Mutating an antibody Fv against a bacterial DUF3791 domain-containing protein

Target, the DUF3791 domain-containing protein (residues unprefixed): MTNEMKFFLFLIERYAAAKDRLTGDVLREWDERGVTQRIFNNYETYHQERLENAFEDIDSLLTTGRHAW

Starting Fv (heavy chain H: and light chain L:, each numbered sequentially): VH: QVQLVQSGAEVKKPGASVKVSCKASGFTITDYFIHWVRQAPGQRLEWMGWIDPEYDFAIYDAKFQGRVTITRDTSASTAYMELSSLRSEDTAVYYCARFELSDPDSEVWGQGTLVTVSS VL: DIVMTQSPDSLAVSLGERATINCKSSQSLLNSNYKKNFLAWYQQKPGQPPKLLIYWASTRASGVPDRFSGSGSGTDFTLTISSLQAEDVAVYYCKQNLSDYTFGGGTKVEIK

Predicted complex (target, then binder):
């Protein structure tokens, strides 16, 4: 398993926990909104920061279609 | 004062394991990732992995996957790096470091721990 | 994996003269969120940990003299020491932090 995939699994599980949701439901929403690959590819940012920053960025992608910063 | 203080030098035989500690002071260890980087004599620095101490989640470089384990004890404000199945090529200075993407200027390195592997 | 290549391996420069160190990455280091190149320069003296000099390719770290400057973007980066001082004798490393962490092979700078 690549580091990108290990981190993605960690990220979605922590995001789902923070939102009090099931990980499967979160993944389904990300897929439906077409943001899953963008979140996965943003490993280049998320792997170096507190997860709360990644959560803020993901929420921005879902609500506005743009990165939070 | 923000600092990382590492355990002392070690001499090991091939096939053994080593565990190096990295104690944080002046900051809350769970707020930052802790990285491990080594440098063999006369060689470049090699990143080994990092840990998120909040969640006890670690990522390792492929070169060390299966031999390195990075852990922490948050009550002791300490991170650990354990390298198993030691070989002479593992002779190096091992550093812990705190990197911060949003404030790179806050970067901190431990003093280094020399691990010598000889028969 | 991102490969980092430094040149030259060693460099001898007279006091007060300019030293130029190059670093090349196998792919662009531009981060899409920060809009910065994730390239740092470090100075390392014997028996010491590396010291951060430059981050985001061109931003000097606190306390670093202004004779140190970084430039470049994408895949090609340069560290320049405009007027070499005796205390600048060290090995210099570039590092990428876009995809995990990779250091260059280092450039040893000596007084000619």
């Amino acid at each position: 398993m690549t580091n990108e995939m290990k981190f993605f699994l960690f990220l979605i599980e922590r995001y789902a926990a923070a939102k009090d949701r099931l990980t499967g439901d979160v993944l389904r929403e990300w897929d439906e909104r077409g943001v899953t690959q963008r979140i996965f590819n943003n490993y280049e940012t998320y792997h170096q920061e507190r997860l709360e920053n990644a959560f803020e960025d993901i929420d921005s992608l879902l609500t506005t279609g743009r990165h939070a910063w | 004062q923000v600092q990382l203080v590492q355990s002392g030098a070690e001499v090991k035989k091939p096939g053994a394991s080593v565990k190096v500690s990295c104690k944080a002071s002046g900051f809350t260890i769970t707020d930052y990732f802790i990285h491990w980087v080594r440098q063999a004599p006369g060689q470049r620095l090699e990143w080994m992995g990092w840990i998120d101490p909040e969640y006890d989640f670690a990522i390792y470089d492929a070169k060390f996957q299966g031999r390195v384990t990075i852990t922490r004890d948050t009550s002791a404000s300490t991170a650990y790096m354990e390298l198993s199945s030691l070989r002479s090529e593992d002779t190096a200075v091992y550093y812990c470091a705190r990197f911060e993407l949003s404030d790179p200027d806050s970067e901190v390195w431990g003093q280094g721990t020399l691990v010598t592997v000889s028969s | 994996d991102i490969v980092m290549t430094q040149s030259p391996d060693s460099l001898a420069v007279s006091l007060g003269e300019r030293a130029t160190i190059n670093c090349k990455s196998s792919q662009s280091l531009l981060n899409s969120n920060y809009k910065k190149n994730f390239l740092a320069w470090y100075q390392q003296k014997p028996g010491q940990p590396p010291k951060l000099l430059i981050y985001w390719a061109s931003t000097r770290a606190s306390g670093v003299p202004d004779r140190f400057s970084g430039s470049g973007s994408g895949t090609d980066f340069t560290l320049t020491i405009s007027s070499l001082q005796a205390e600048d004798v060290a090995v210099y490393y570039c590092k990428q932090n876009l995809s995990d962490y990779t250091f260059g092979g280092g450039t040893k700078v000596e007084i000619k």

All structures and binding effects here were computed, not measured, and may be mistaken.

The first mutant, L:F38W, enlarged a CDR-L1 residue that only grazed Glu44 and Gln48. Swapped into the starting sequence, it severely impaired predicted binding. The tryptophan found no steady contact, and neighboring L:Asn33 stopped packing against Thr45, suggesting that the larger ring disturbed the loop.

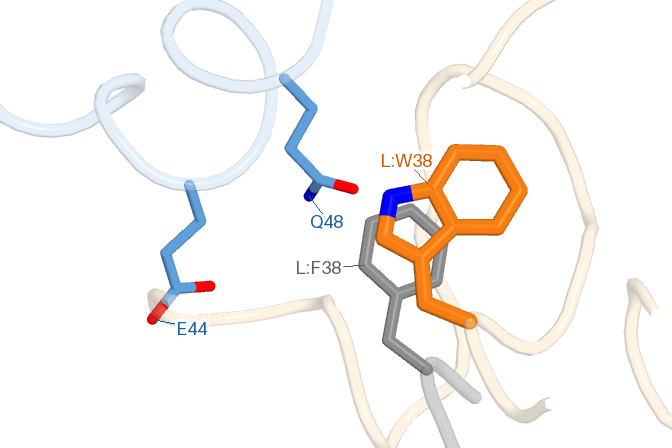
L:F38W near Glu44 and Gln48, with the old side chain gray, the new one orange and target residues blue. Throughout, dashed lines are the polar contacts of just the one model drawn; some don't hold up in repeat predictions, and the text doesn't count them.

L:L98F replaced a CDR-L3 leucine that rested against Glu44. In terms of predicted binding, it was a step backward from the parent sequence. Phenylalanine still touched only Glu44, while L:Asn33 lost its hold on Thr45. The added bulk apparently cost contacts nearby.

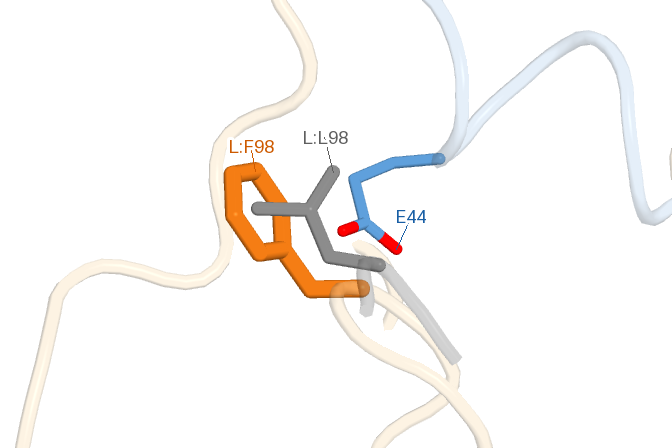
L:L98F beside Glu44.

Next came L:S99R, at a CDR-L3 serine that scarcely reached Glu4. This mutant was predicted to outperform its parent. Arginine packed against Glu4 and formed a salt bridge with it, probably because it had both the length and the complementary charge. The mutation was carried forward.

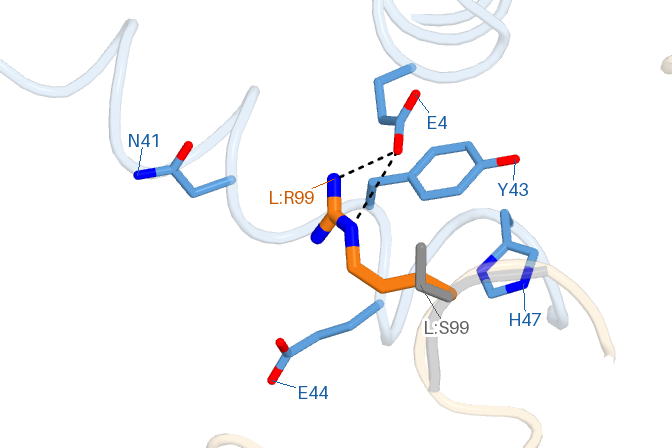
L:S99R with Glu4, Asn41, Tyr43, Glu44 and His47.

L:D100Y altered the adjacent aspartate, which hydrogen-bonded to Asn3 and Tyr43 and packed against the latter. Predicted binding was greatly diminished. Tyrosine lay against Asn3, Tyr43 and His47 and made a backbone hydrogen bond to His47, but both original bonds vanished. A ring seemed a poor substitute for a compact hydrogen-bond acceptor.

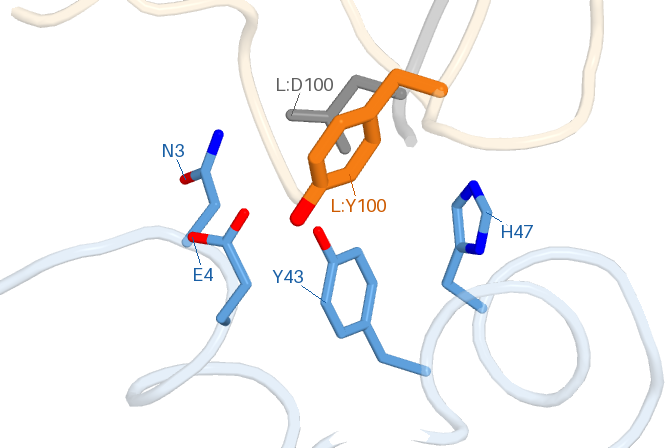
L:D100Y with Asn3, Glu4, Tyr43 and His47.

H:D52N neutralized a CDR-H2 aspartate that just brushed Phe10. Introduced into the parent sequence, it boosted predicted binding and was kept. Asparagine made no steady contact, and L:Asp100 lost its bond to Asn3, so the contacts did not explain the gain. Removing a charge beside a hydrophobic surface may have helped.

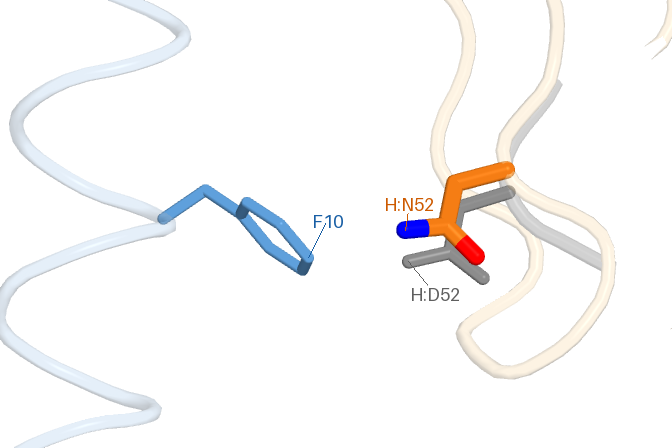
H:D52N near Phe10.

L:N31D changed a CDR-L1 asparagine that hydrogen-bonded to Thr45 and the backbone of Glu44. For predicted binding, this was a large step backward. Only the Thr45 bond survived. Aspartate lacks the amide's hydrogen-bond donor, and its charge was probably unwelcome near Glu44.

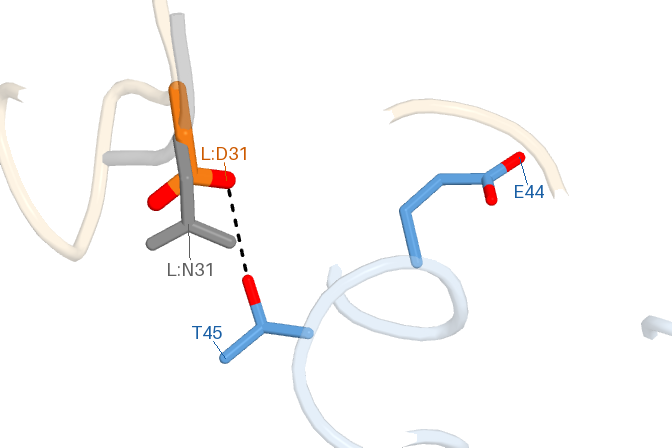
L:N31D with Glu44 and Thr45.

L:N31S put a shorter, neutral side chain in place of the same link to Glu44 and Thr45. The mutant was predicted to underperform the parent sequence. Serine bonded to Glu44, but both it and L:Asn33 lost Thr45. Avoiding negative charge was evidently not enough, and the amide's reach seemed to matter too.

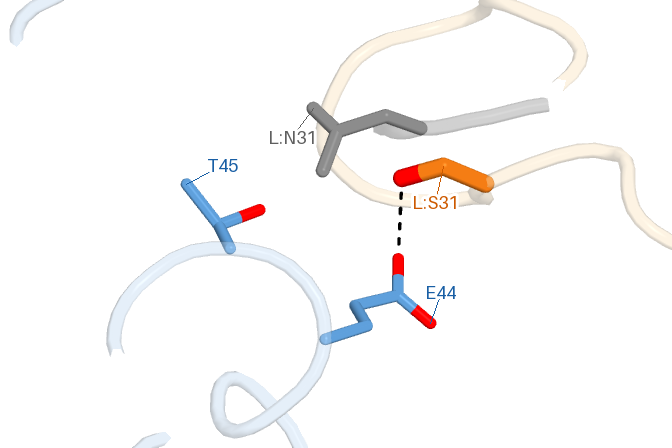
L:N31S with Glu44 and Thr45.

L:Y34V shrank a CDR-L1 tyrosine that hydrogen-bonded to Glu49 and leaned on Trp69. Modelled binding was diminished. Valine retained Trp69 but had no hydroxyl to offer Glu49, and L:Asn31 and L:Asn33 both released Thr45. The tyrosine may have helped position the whole loop.

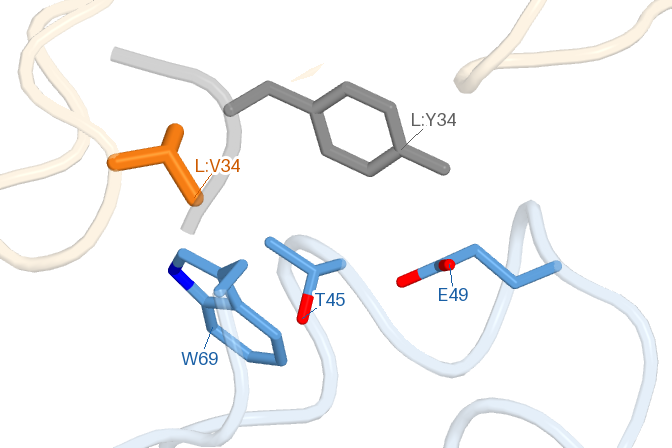
L:Y34V with Thr45, Glu49 and Trp69.

H:L101G removed a CDR-H3 side chain that packed against Gln48 and Glu49. The change left predicted binding essentially unaltered and was not adopted. Glycine formed a backbone-to-backbone hydrogen bond with Gln48, and L:Ser32 gained bonds to Glu44, perhaps offsetting the lost packing.

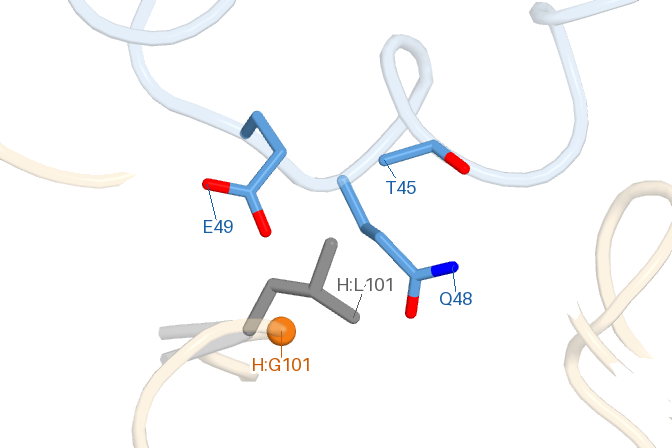
H:L101G with Thr45, Gln48 and Glu49.

H:F33H+H:L101I changed two residues that both lay against Gln48 and Glu49, with the CDR-H1 phenylalanine also touching His47. In predicted binding, the pair was an improvement and entered the parent sequence. Histidine kept Gln48 and hydrogen-bonded to the backbone of His47, isoleucine extended its packing to Thr45, and L:Ser32 bonded to Glu44. A polar ring plausibly suited this polar patch, but neither mutation was tested alone, so neither could take the credit.

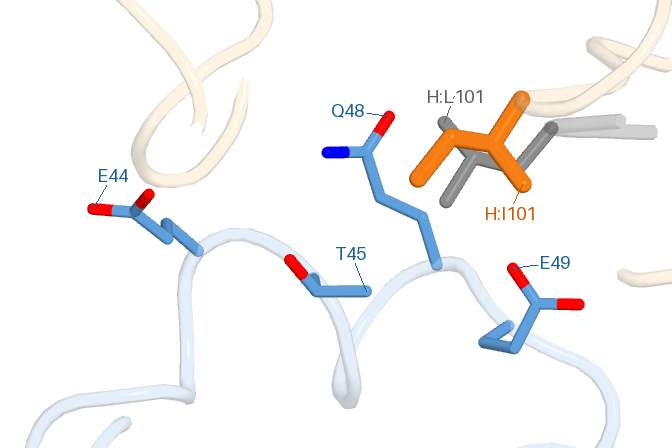
H:L101I, one mutation of the pair, with Glu44, Thr45, Gln48 and Glu49.

L:N31S was tried again in this parent, where the asparagine bonded only to Thr45. The mutant was predicted to fall short of the parent sequence. Serine hardly reached Glu44 or Thr45, and L:Asn33 lost bonds to Thr45 and Asp57. A loss in both backgrounds supported the idea that serine was too short.

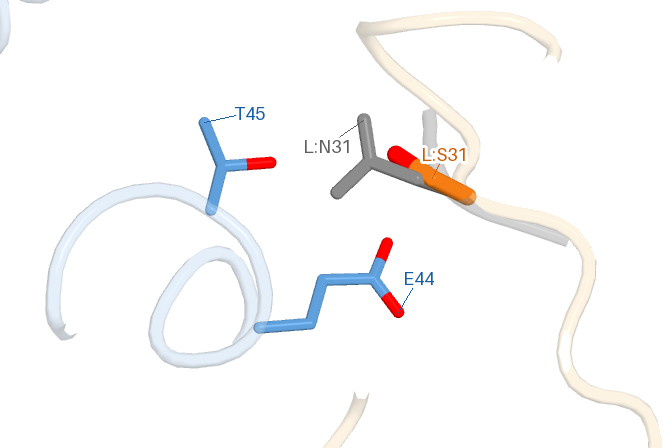
L:N31S in the updated parent, with Glu44 and Thr45.

H:I59H+L:N33Y replaced a CDR-H2 isoleucine packed against Asn3 and Lys6, and a CDR-L1 asparagine that hydrogen-bonded to Asn42, Thr45, Asp57 and His67 while resting on Thr45, His67 and Trp69. Predicted binding dropped sharply. Histidine traded Lys6 for packing and a hydrogen bond with Tyr43. Tyrosine packed into the asparagine's site without making its bonds, and L:Ser32 lost Glu44. Either ring, or both, could have been responsible.

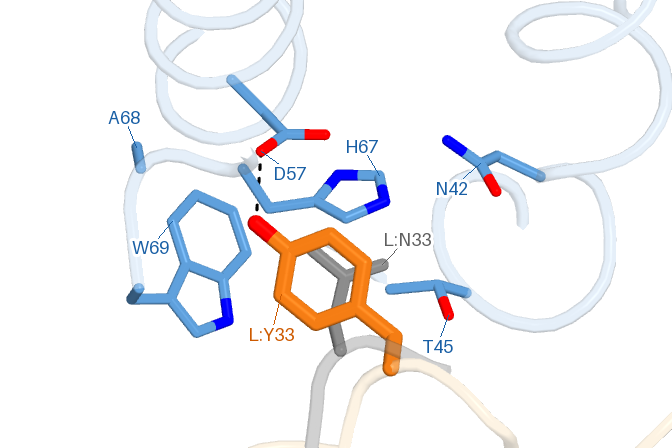
L:N33Y, one mutation of the pair, with Asn42, Thr45, Asp57, His67 and Trp69.

H:Y55I exchanged a CDR-H2 tyrosine that spanned Phe10, Arg14 and Leu51. Placed in the parent sequence, it badly impaired predicted binding. Isoleucine reached only Phe10, and H:Trp50 and H:Ile59 lost their packing on Phe7 and Lys6. The side chain was probably too small to cover the patch.

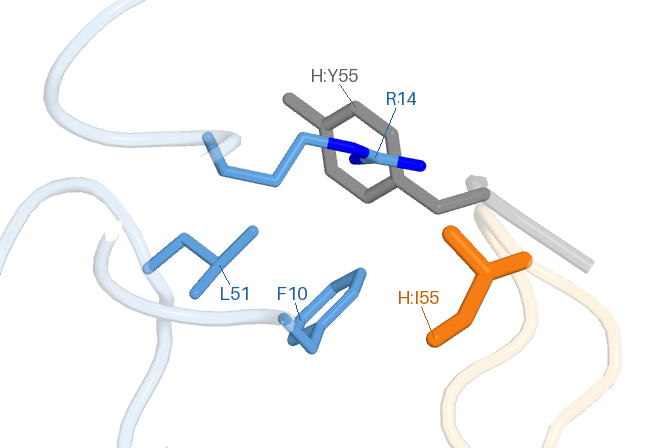
H:Y55I with Phe10, Arg14 and Leu51.

H:Y55L offered a differently branched side chain for the tyrosine's contacts with Phe10, Arg14 and Leu51. In predicted binding, it was a major step backward. Leucine likewise touched only Phe10. Together, the two mutants suggested that hydrophobicity could not replace the reach and flat face of tyrosine.

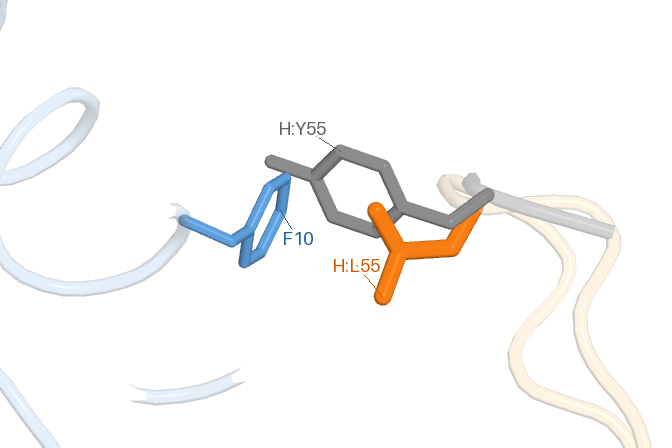
L-for-Y substitution H:Y55L beside Phe10, with the old binder laid onto the new pose.

L:N33L returned to the asparagine bonded to Asn42, Thr45, Asp57 and His67. The mutant was predicted to roughly match the parent sequence, which was retained. Leucine gave up those bonds but kept the packing on Thr45, His67 and Trp69, while L:Asn31 regained the Glu44 backbone. Fit may have mattered more here than polarity.

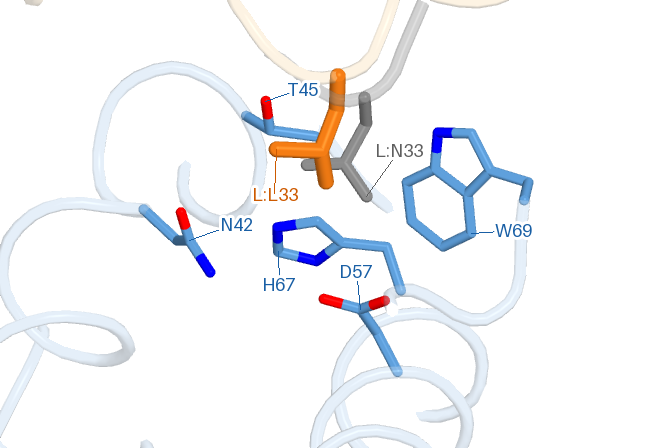
L:N33L with Asn42, Thr45, Asp57, His67 and Trp69.

H:D31E lengthened a CDR-H1 aspartate that engaged Arg50 through a salt bridge, packing and a backbone hydrogen bond. Predicted binding was largely unaffected, and the parent stayed. Only the backbone bond remained, implying that the salt bridge contributed little.

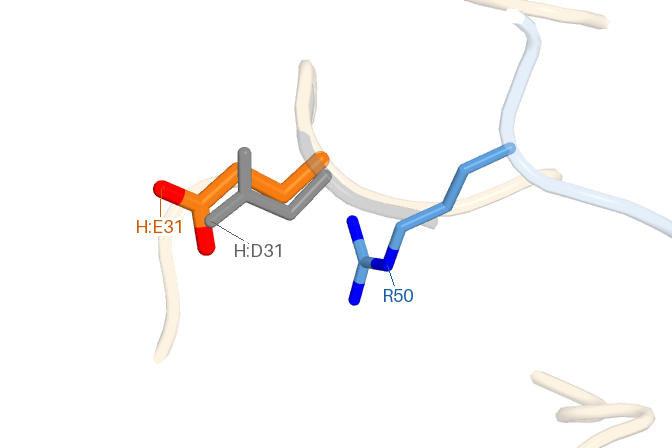
H:D31E beside Arg50.

H:D31P replaced the same Arg50 partner with a rigid, uncharged residue. It made no appreciable difference to predicted binding and was not kept. Proline made only glancing contact with Arg50, so even the backbone bond appeared dispensable.

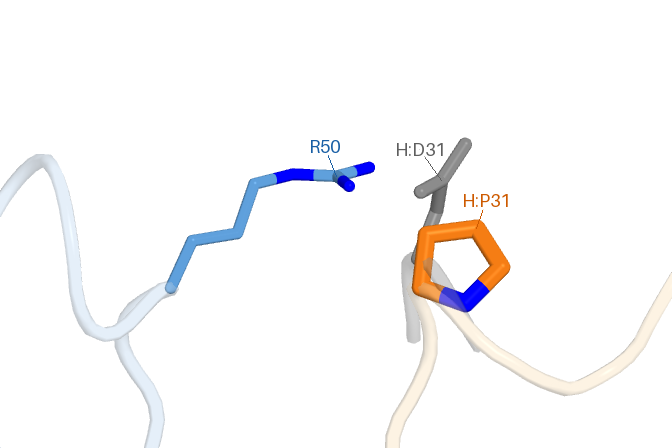
H:D31P beside Arg50.

The best design overall combined L:S99R, H:D52N and H:F33H+H:L101I. It was predicted to bind far better than the starting Fv, with a confidently modelled interface.

Final sequence: VH: QVQLVQSGAEVKKPGASVKVSCKASGFTITDYHIHWVRQAPGQRLEWMGWINPEYDFAIYDAKFQGRVTITRDTSASTAYMELSSLRSEDTAVYYCARFEISDPDSEVWGQGTLVTVSS VL: DIVMTQSPDSLAVSLGERATINCKSSQSLLNSNYKKNFLAWYQQKPGQPPKLLIYWASTRASGVPDRFSGSGSGTDFTLTISSLQAEDVAVYYCKQNLRDYTFGGGTKVEIK

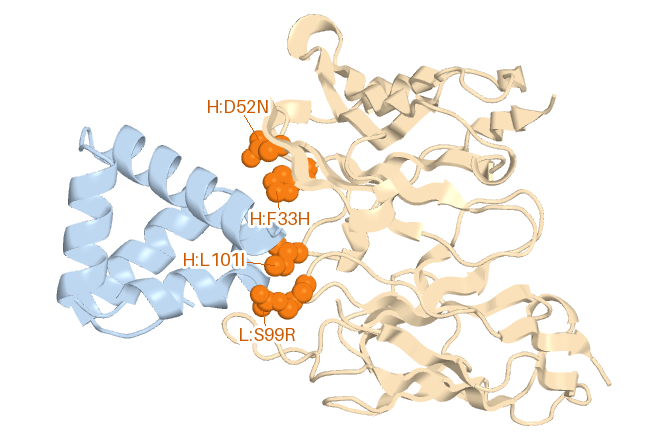
The final complex, with the target pale blue, the binder pale orange and side chains that differ from the start as orange spheres.

Against this target, the predictions favored broad aromatic coverage of the helix bearing Phe7, Phe10 and Arg14. H:Tyr55 mattered greatly there, alongside the untested H:Trp50 and H:Phe57. The polar face called for specific partners: a long, positive side chain at L:99 for Glu4, aspartate at L:100 for Asn3 and Tyr43, asparagine at L:31 for Thr45, and tyrosine at L:34 for Glu49 and Trp69. Neutral asparagine was preferred at H:52, as was the combination of H:His33 and H:Ile101 around Gln48.

The predictions were more tolerant at H:31, at H:101 and, for a similarly sized residue, at L:33. They argued against bulkier aromatics at L:38, L:98 and L:100, negative charge or a shorter side chain at L:31, and smaller aliphatic replacements for H:Tyr55 or L:Tyr34.